The target is an IS116/IS110/IS902 family transposase from Alphaproteobacteria.

Target sequence: MGPARYTKCRTLPLRHILFQAALVAAHHNPILKAFAQRLRDAGKPHKVIITAVARKLITIVDALCKARKTWGLQVA

Starting minibinder: MNPEEEELAQIAVLRHVHLILARRFEKARRNPRAVRRILRNSEDFLGIVERLGERAKFPRKVARVKKRAEELIAELERVLAQ

Predicted structure:
């Protein structure tokens, strides 16, 4: 019987799969490619760009898990 | 990215998650422990898809991903019931 305020997200195994899927989608999906290109035009190195794309998508999934009645919204 | 582009990108990512889970199931079909683990992952995935769909700008696109996730779960359950 633990408090629900700090529930660990059960997406941790999915987190690896989500990251892998995000990298693939960033390479092939036109919208994500365009977003990545905008970061490239801003002078960001390739590795930073790919990480930013993957983090943005995975962060949204993490936020959905956290919105399961944790204290405060983790909206950035 | 604007919010619509962001949702379309999220949907694309979720489609790829489904493909990875389906491939893992194909490889692990005869391993009940692995199939149970994939089933758990697929149930968590369906929950994410359902939450994305609650206020979706593109509800038909989300519904297609949901249907595929449900079909995979049904097949995983069928294999475990053998």
């Amino acid at each position: 019987m633990g408090p629900a305020r700090y529930t660990k997200c059960r997406t941790l195994p999915l987190r690896h799969i989500l990251f892998q899927a995000a990298l693939v989608a960033a390479h092939h999906n036109p919208i994500l490619k365009a977003f990545a290109q905008r970061l490239r035009d801003a002078g960001k190195p390739h590795k930073v760009i790919i990480t930013a794309v993957a983090r943005k998508l995975i962060t949204i999934v993490d936020a959905l898990c956290k919105a399961r009645k944790t204290w405060g919204l983790q909206v950035a | 990215m604007n919010p619509e582009e962001e949702e379309l990108a999220q949907i694309a990512v979720l489609r790829h998650v489904h493909l990875i889970l389906a491939r893992r199931f194909e490889k692990a079909r005869r391993n009940p422990r692995a199939v149970r683990r994939i089933l758990r992952n697929s149930e968590d995935f369906l929950g994410i898809v359902e939450r994305l769909g609650e206020r979706a700008k593109f509800p038909r696109k989300v519904a297609r991903v949901k249907k595929r996730a449900e079909e995979l779960i049904a097949e995983l359950e069928r294999v475990l019931a053998q």

All structures and binding outcomes here are computed predictions, and none comes from an experiment.

## Candidate 1

The variant carrying Glu6→Pro and Arg40→Gln was predicted to lower affinity relative to the starting design, which served as the first template. Glu6, in the binder's first helix, had rested against target Ile60, while proline made no lasting contact. Gln40, in the second helix, only grazed target Arg10. The binder shifted and lost contacts with target Ile31 and Leu32, perhaps because proline strained the helix.

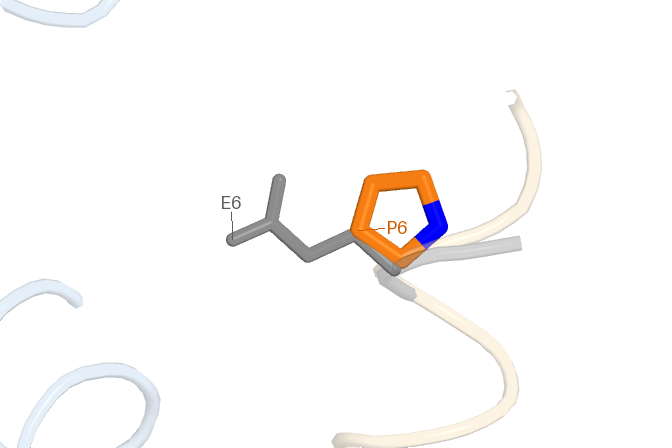
Glu6→Pro with the old binder overlaid on the new pose, old side chain gray and new orange; target residues, blue in close-ups, are too distant to appear. Throughout, dashed lines are the polar contacts of just the one model drawn; only those that persist from model to model count as bonds in the text.

## Candidate 2

With Arg40→Glu and Asn41→Val, predicted affinity was neither gained nor lost. Binder position 40 had no steady partner with either charge, while Val41 settled against target Leu14, which asparagine had only brushed. The binder moved toward target Leu64 and gave up contacts with Ile60 and Leu32, apparently an even trade. The template stayed.

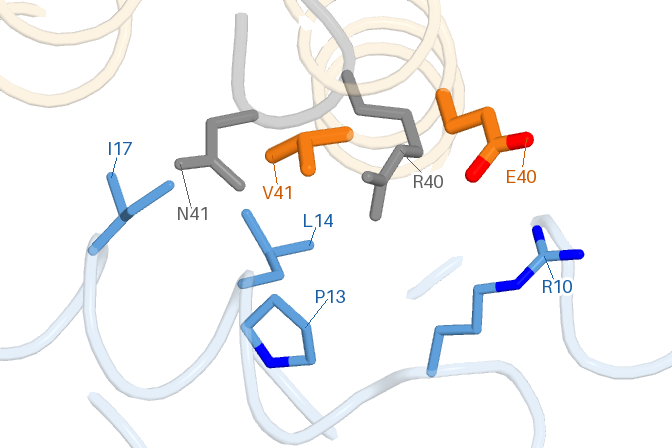
Asn41→Val and Arg40→Glu, with target Arg10, Pro13, Leu14 and Ile17.

## Candidate 3

The binder received His16→Leu and Ile48→Thr, and its predicted binding was severely impaired. His16 had covered target Ala21, Val24 and Ala25, while Ile48, on the second helix, had met target Thr11 and Val61. No reliable complex emerged, so the damage could not be traced to either substitution.

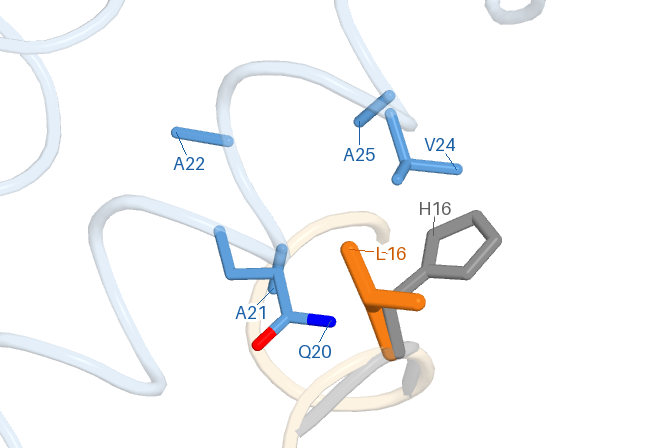
His16→Leu overlaid on the earlier pose, near target Ala21, Val24 and Ala25.

## Candidate 4

Glu5→Leu and Ile20→Gln made the binder bind far worse in the model, leaving its placement uncertain. Glu5 had touched target Ile31, and Ile20 had lain across target Ile17, Gln20 and Ala21. A polar amide may have been a poor replacement on that largely nonpolar patch, though Leu5 could also have contributed.

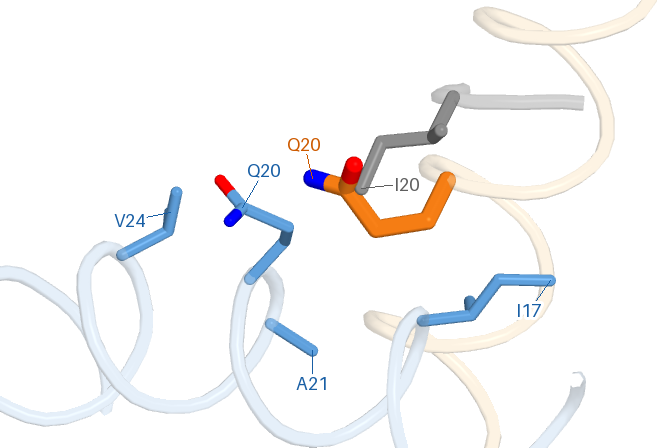
Ile20→Gln, with target Ile17, Gln20, Ala21 and Val24.

## Candidate 5

Combining Val13→Ser with His16→Phe was predicted to lower affinity sharply, and no dependable binding arrangement was found. The binder's Val13 had nestled against target Ala21, Ala22 and Leu57, one helical turn from His16. Serine offers less nonpolar surface, and phenylalanine is larger than histidine and lacks its polar nitrogens, so either might have spoiled the fit.

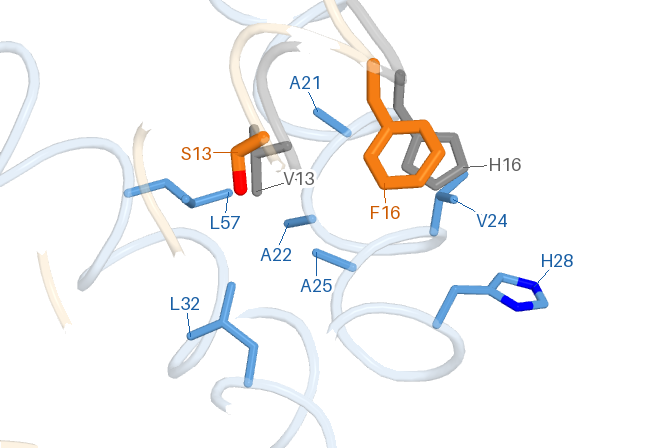
Val13→Ser and His16→Phe, with target Ala21, Ala22, Val24, Ala25 and Leu57.

## Candidate 6

As a result of Glu5→Arg and Asp44→Ile, much of the predicted affinity was lost. The binder's Asp44 had formed a salt bridge with Arg10 in a target loop, which isoleucine cannot do, and Arg5 reversed a charge beside target Ile31. The modelled complex was too uncertain to show which mattered, and the starting design remained the template.

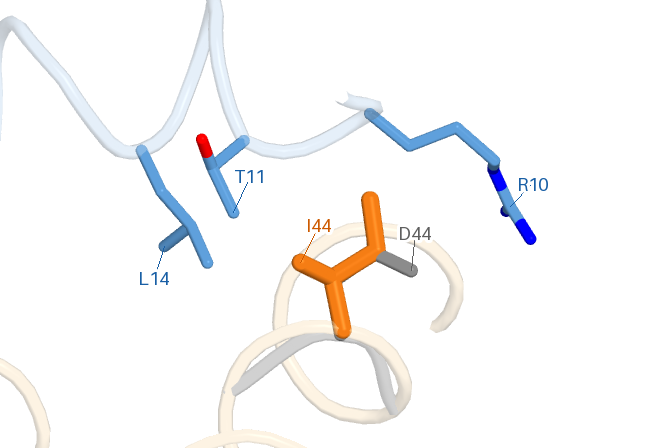
Asp44→Ile overlaid on the earlier pose, near target Arg10, Thr11 and Leu14.

## Candidate 7

The binder was changed by Val17→Ala and Asp44→Glu, and predicted binding was enhanced. Ala17 only skimmed target Ile17 and Leu18, where valine had made fuller contact. Glu44 exchanged aspartate's salt bridge for hydrogen bonds to target Thr11 and the backbone of Arg10, and also lay against Cys9 and Leu14.

Elsewhere, the binder's Gln10 and Ile48 reached target Leu64, and its Arg51 no longer sat close to the like-charged target Arg68. Glutamate's extra reach may have suited the loop, or alanine may have let the helices settle. This candidate became the template, with both substitutions.

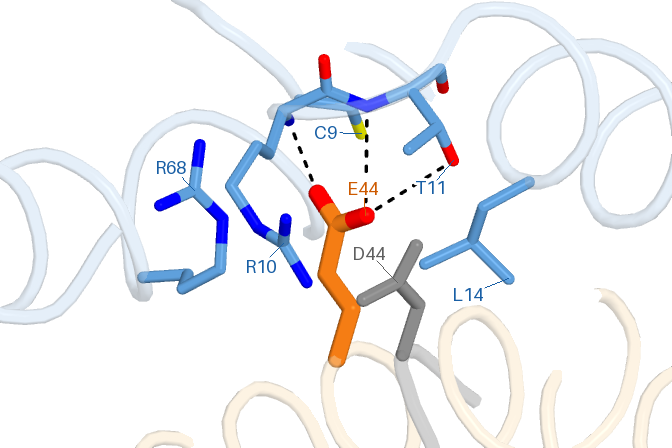
Asp44→Glu, with target Cys9, Arg10, Thr11 and Leu14.

## Candidate 8

Phe25→Leu and Glu44→Asp were predicted to make the binder bind worse than the new template. Neither residue at binder position 25 engaged the target steadily. Asp44 recovered the salt bridge to target Arg10 but lost the hydrogen bonds to that loop. This suggested that glutamate's length mattered, although Leu25 might have affected the binder's own fold.

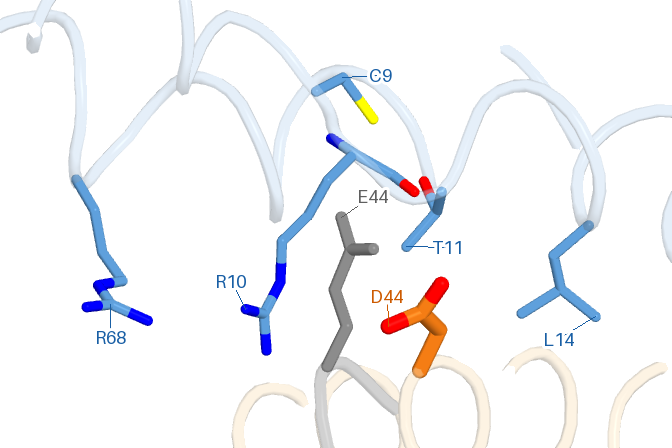
Glu44→Asp, with target Cys9, Arg10, Thr11 and Leu14.

## Candidate 9

The pairing of Glu43→Arg and Ile48→Arg was computed to enhance affinity. Binder position 43 had no steady target contact before or after. Ile48 had leaned on target Leu64 and Arg68, whereas Arg48 lay against Cys65 and hydrogen-bonded to its backbone. Cys65 ends a target helix, where free carbonyl groups can welcome a long hydrogen-bond donor.

The binder's Val13 also gained contact with target Leu18 and Ile60. Arg48 offered the more visible explanation, but was not tested alone. Both arginines were carried into the template.

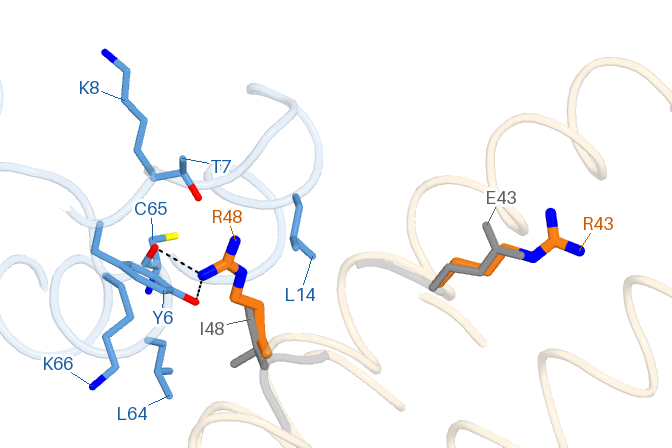
Ile48→Arg and Glu43→Arg, with target Tyr6, Leu64, Cys65 and Lys66.

## Candidate 10

After Val13→Thr and Arg51→Ser, predicted affinity was lost. Threonine resembles valine but swaps a methyl for a hydroxyl, and it kept target Ala21, Ala22 and Leu64 while losing Leu18 and Ile60. Ser51 gave up arginine's contact with target Tyr6. The binder's N-terminal end also loosened, with Glu5 losing its salt bridge to target Arg38.

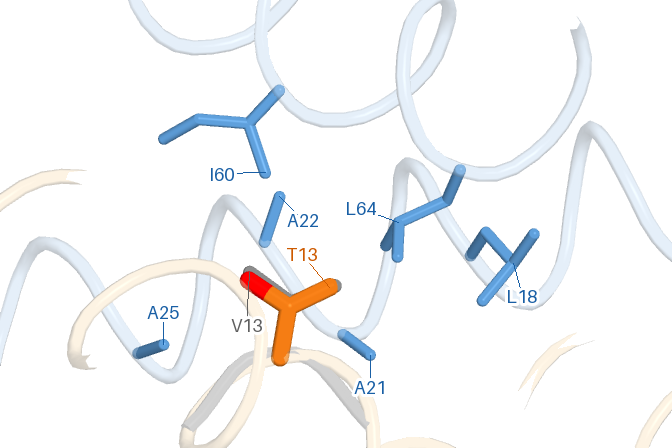
Val13→Thr with the old binder overlaid on the new pose, among target Leu18, Ala21, Ala22, Ile60 and Leu64.

## Candidate 11

Leu8→Asn and Arg48→Met were introduced, and modelled binding was impaired. Asn8 still touched target Ile31, though with a more polar side chain. Met48 found target Leu14, Leu18 and Leu64 but could not keep the hydrogen bond to Cys65. The added nonpolar contact evidently did not offset the pair's costs.

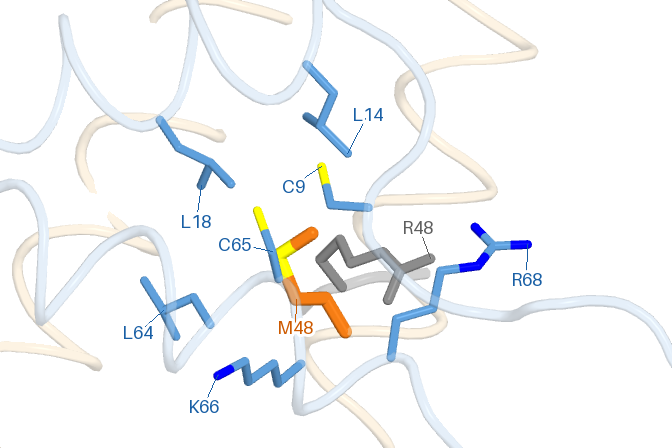
Arg48→Met, with target Leu14, Leu18, Leu64 and Cys65.

## Candidate 12

Ala17→Ser and Glu44→Ile made the binder bind much worse by prediction. Ser17, like alanine, sat lightly on target Ile17, Leu18 and Ala21, but brought a hydroxyl to nonpolar surroundings. Ile44 kept only target Leu14, losing every hydrogen bond to Arg10 and Thr11. That loss was the likelier cause, though serine may have added to it.

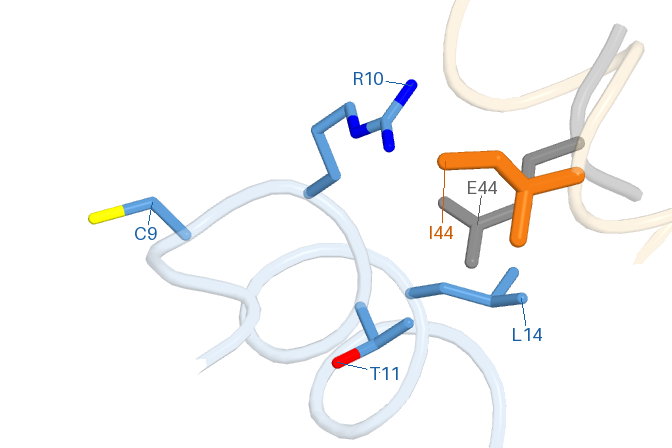
Glu44→Ile, with target Cys9, Arg10, Thr11 and Leu14.

## Candidate 13

The variant with Met1→Gln and Leu14→Phe was predicted to be strongly affinity-lowering. Met1, on the binder's N-terminal loop, had lain against target Phe35 and Lys56, while glutamine merely brushed Lys56. Phe14 kept target Leu64 and added Leu18, but neighboring Val13 lost target Ile60. A missing nonpolar anchor, crowding by the new ring, or both could have been responsible.

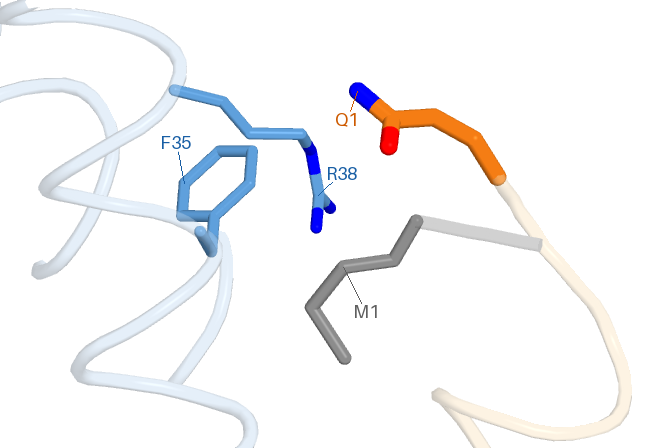
Met1→Gln with the old binder overlaid on the new pose, near target Phe35 and Arg38.

## Candidate 14

His16→Glu and Arg24→Leu brought a large loss of computed affinity. Glu16 still covered target Ala21, Val24 and Ala25, but placed a negative charge on a nonpolar patch. Leu24 lost arginine's hydrogen bond to target Gln20 and scarcely reached Ile17. The binder moved, and its first helix dropped contacts with target Asn29, Arg38 and Leu64.

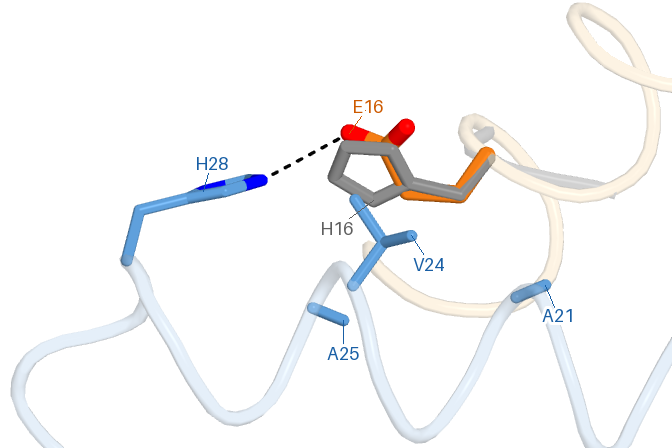
His16→Glu with the old binder overlaid on the new pose, near target Ala21, Val24, Ala25 and His28.

## Candidate 15

The binder took on His16→Arg and Arg48→Ile, and what followed was weaker predicted binding. Arg16 retained histidine's target partners, so its contacts explained little. Ile48 traded target Cys65 for Leu14, Leu64 and Arg68. The binder's Glu44, a turn away, also lost hydrogen bonds to the target loop, hinting that Arg48 had helped hold it in place.

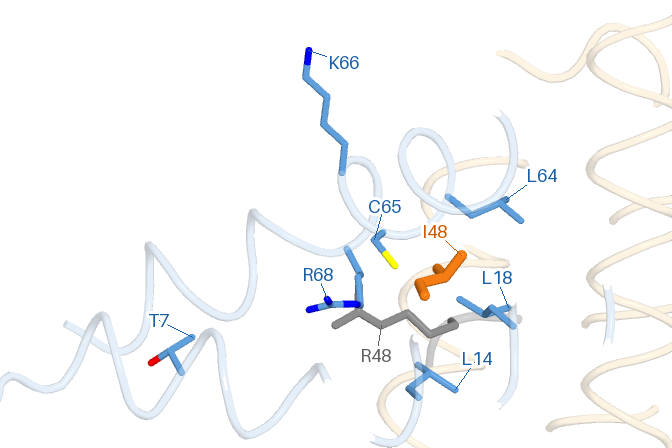
Arg48→Ile, with target Leu14, Leu64, Cys65 and Arg68.

## Candidate 16

Glu6→Thr and Arg48→Val left the binder binding less well in the model. In the template, Glu6 had formed a salt bridge with target Lys56, but the short, neutral threonine found no lasting partner. Val48 touched target Leu64 and no longer reached Cys65. Each helix thus lost a polar link, and their effects could not be separated.

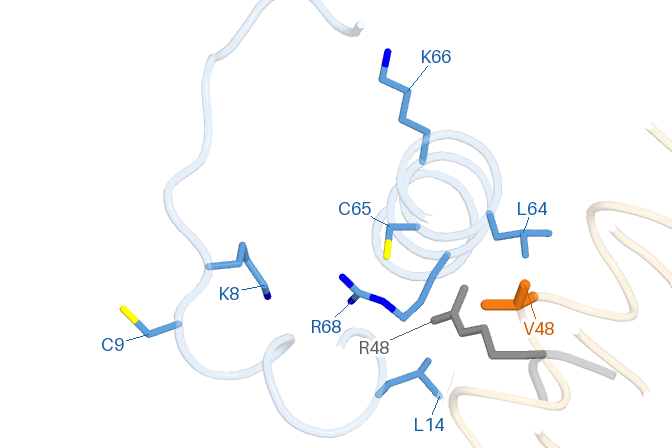
Arg48→Val, with target Leu64, Cys65 and Lys66.

## Candidate 17

Ala17→Phe with Ile20→Thr was predicted to lower affinity drastically, and the binder could not be placed reliably. Ala17 had faced target Ile17, Leu18 and Ala21, where an aromatic ring may not have had room. Threonine also reduced the nonpolar surface that the binder's Ile20 had offered to the same target helix.

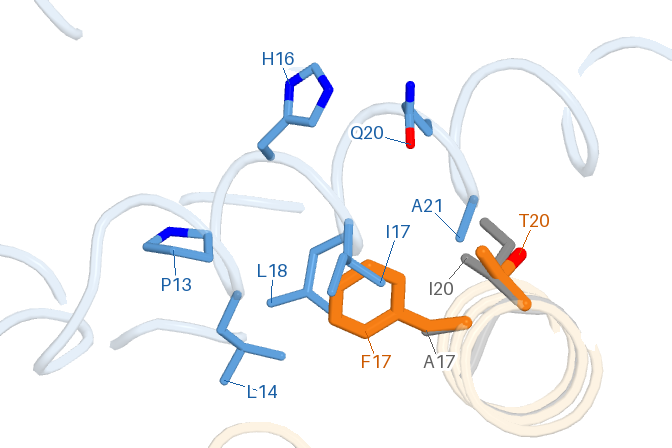
Ala17→Phe and Ile20→Thr overlaid on the earlier pose, near target Ile17, Leu18, Gln20 and Ala21.

## Candidate 18

As a result of Asn41→Ser and Arg48→Val, predicted affinity fell. Ser41 only grazed target Ile17, where asparagine had rested. Val48 met target Leu64 and Arg68 in place of Cys65, and the binder's Glu44 lost its hydrogen bond to the backbone of target Arg10. The repeated decline with nonpolar replacements pointed to the value of Arg48, although each came with a second substitution.

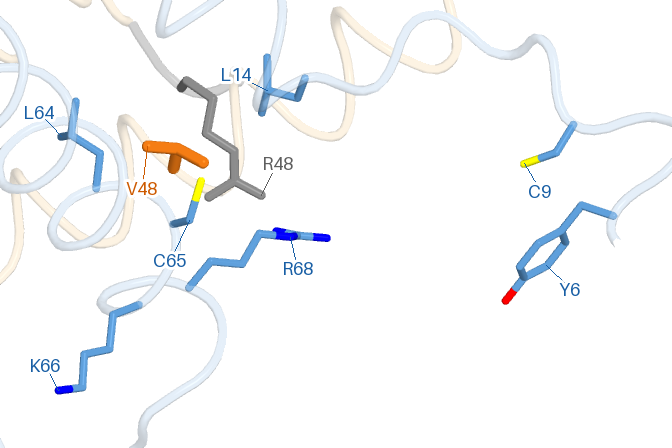
Arg48→Val, with target Leu14, Leu64, Cys65 and Arg68.

## Candidate 19

The binder was changed by Val13→Lys and Arg51→Asn, and predicted binding was heavily impaired, with no trustworthy complex. Val13 had sat among target Leu18, Ala21, Ala22, Ile60 and Leu64, a pocket probably ill suited to a long, charged lysine. Asn51 also removed the arginine that had touched target Tyr6.

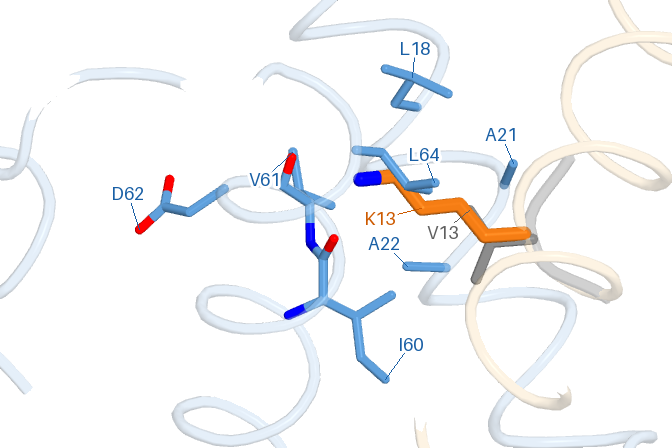
Val13→Lys overlaid on the earlier pose, among target Leu18, Ala21, Ala22, Ile60 and Leu64.

## The final design

Candidate 9 was the best overall, carrying Val17→Ala, Glu43→Arg, Asp44→Glu and Ile48→Arg. It was predicted to bind far better than the starting design, with a confidently modelled interface.

Final sequence: MNPEEEELAQIAVLRHAHLILARRFEKARRNPRAVRRILRNSREFLGRVERLGERAKFPRKVARVKKRAEELIAELERVLAQ

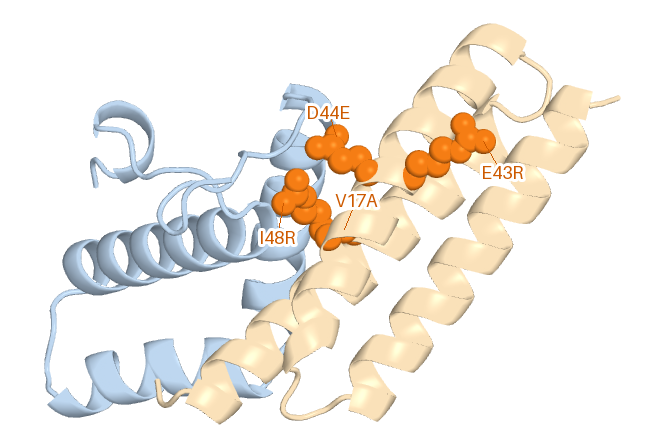
The final complex, with the target pale blue, the binder pale orange and the side chains that differ from the start as orange spheres.

## What this target wants

On the binder's first helix, the predictions favored a compact, nonpolar center: Val13 in the pocket between target Leu18 and Ile60, a small Ala17, and Ile20 against target Ile17 and Ala21. His16 over target Val24 and Ala25 was never bettered. Toward the ends, the favored design kept Met1 on target Phe35, salt bridges from Glu5 and Glu6 to target Arg38 and Lys56, and a hydrogen bond from Arg24 to target Gln20.

On the second helix, they favored long polar side chains that reach the target's backbone: Glu44 for the Arg10–Thr11 loop and Arg48 for Cys65. Binder positions 40 and 43 had little direct role.

Since substitutions always came in pairs, the individual lessons remain inferences. The predictions argued against polar residues at binder positions 13 and 20, aromatic bulk at 14, 16 or 17, proline at 6, a shorter or nonpolar side chain at 44, and trading the hydrogen bond of Arg48 for nonpolar contact.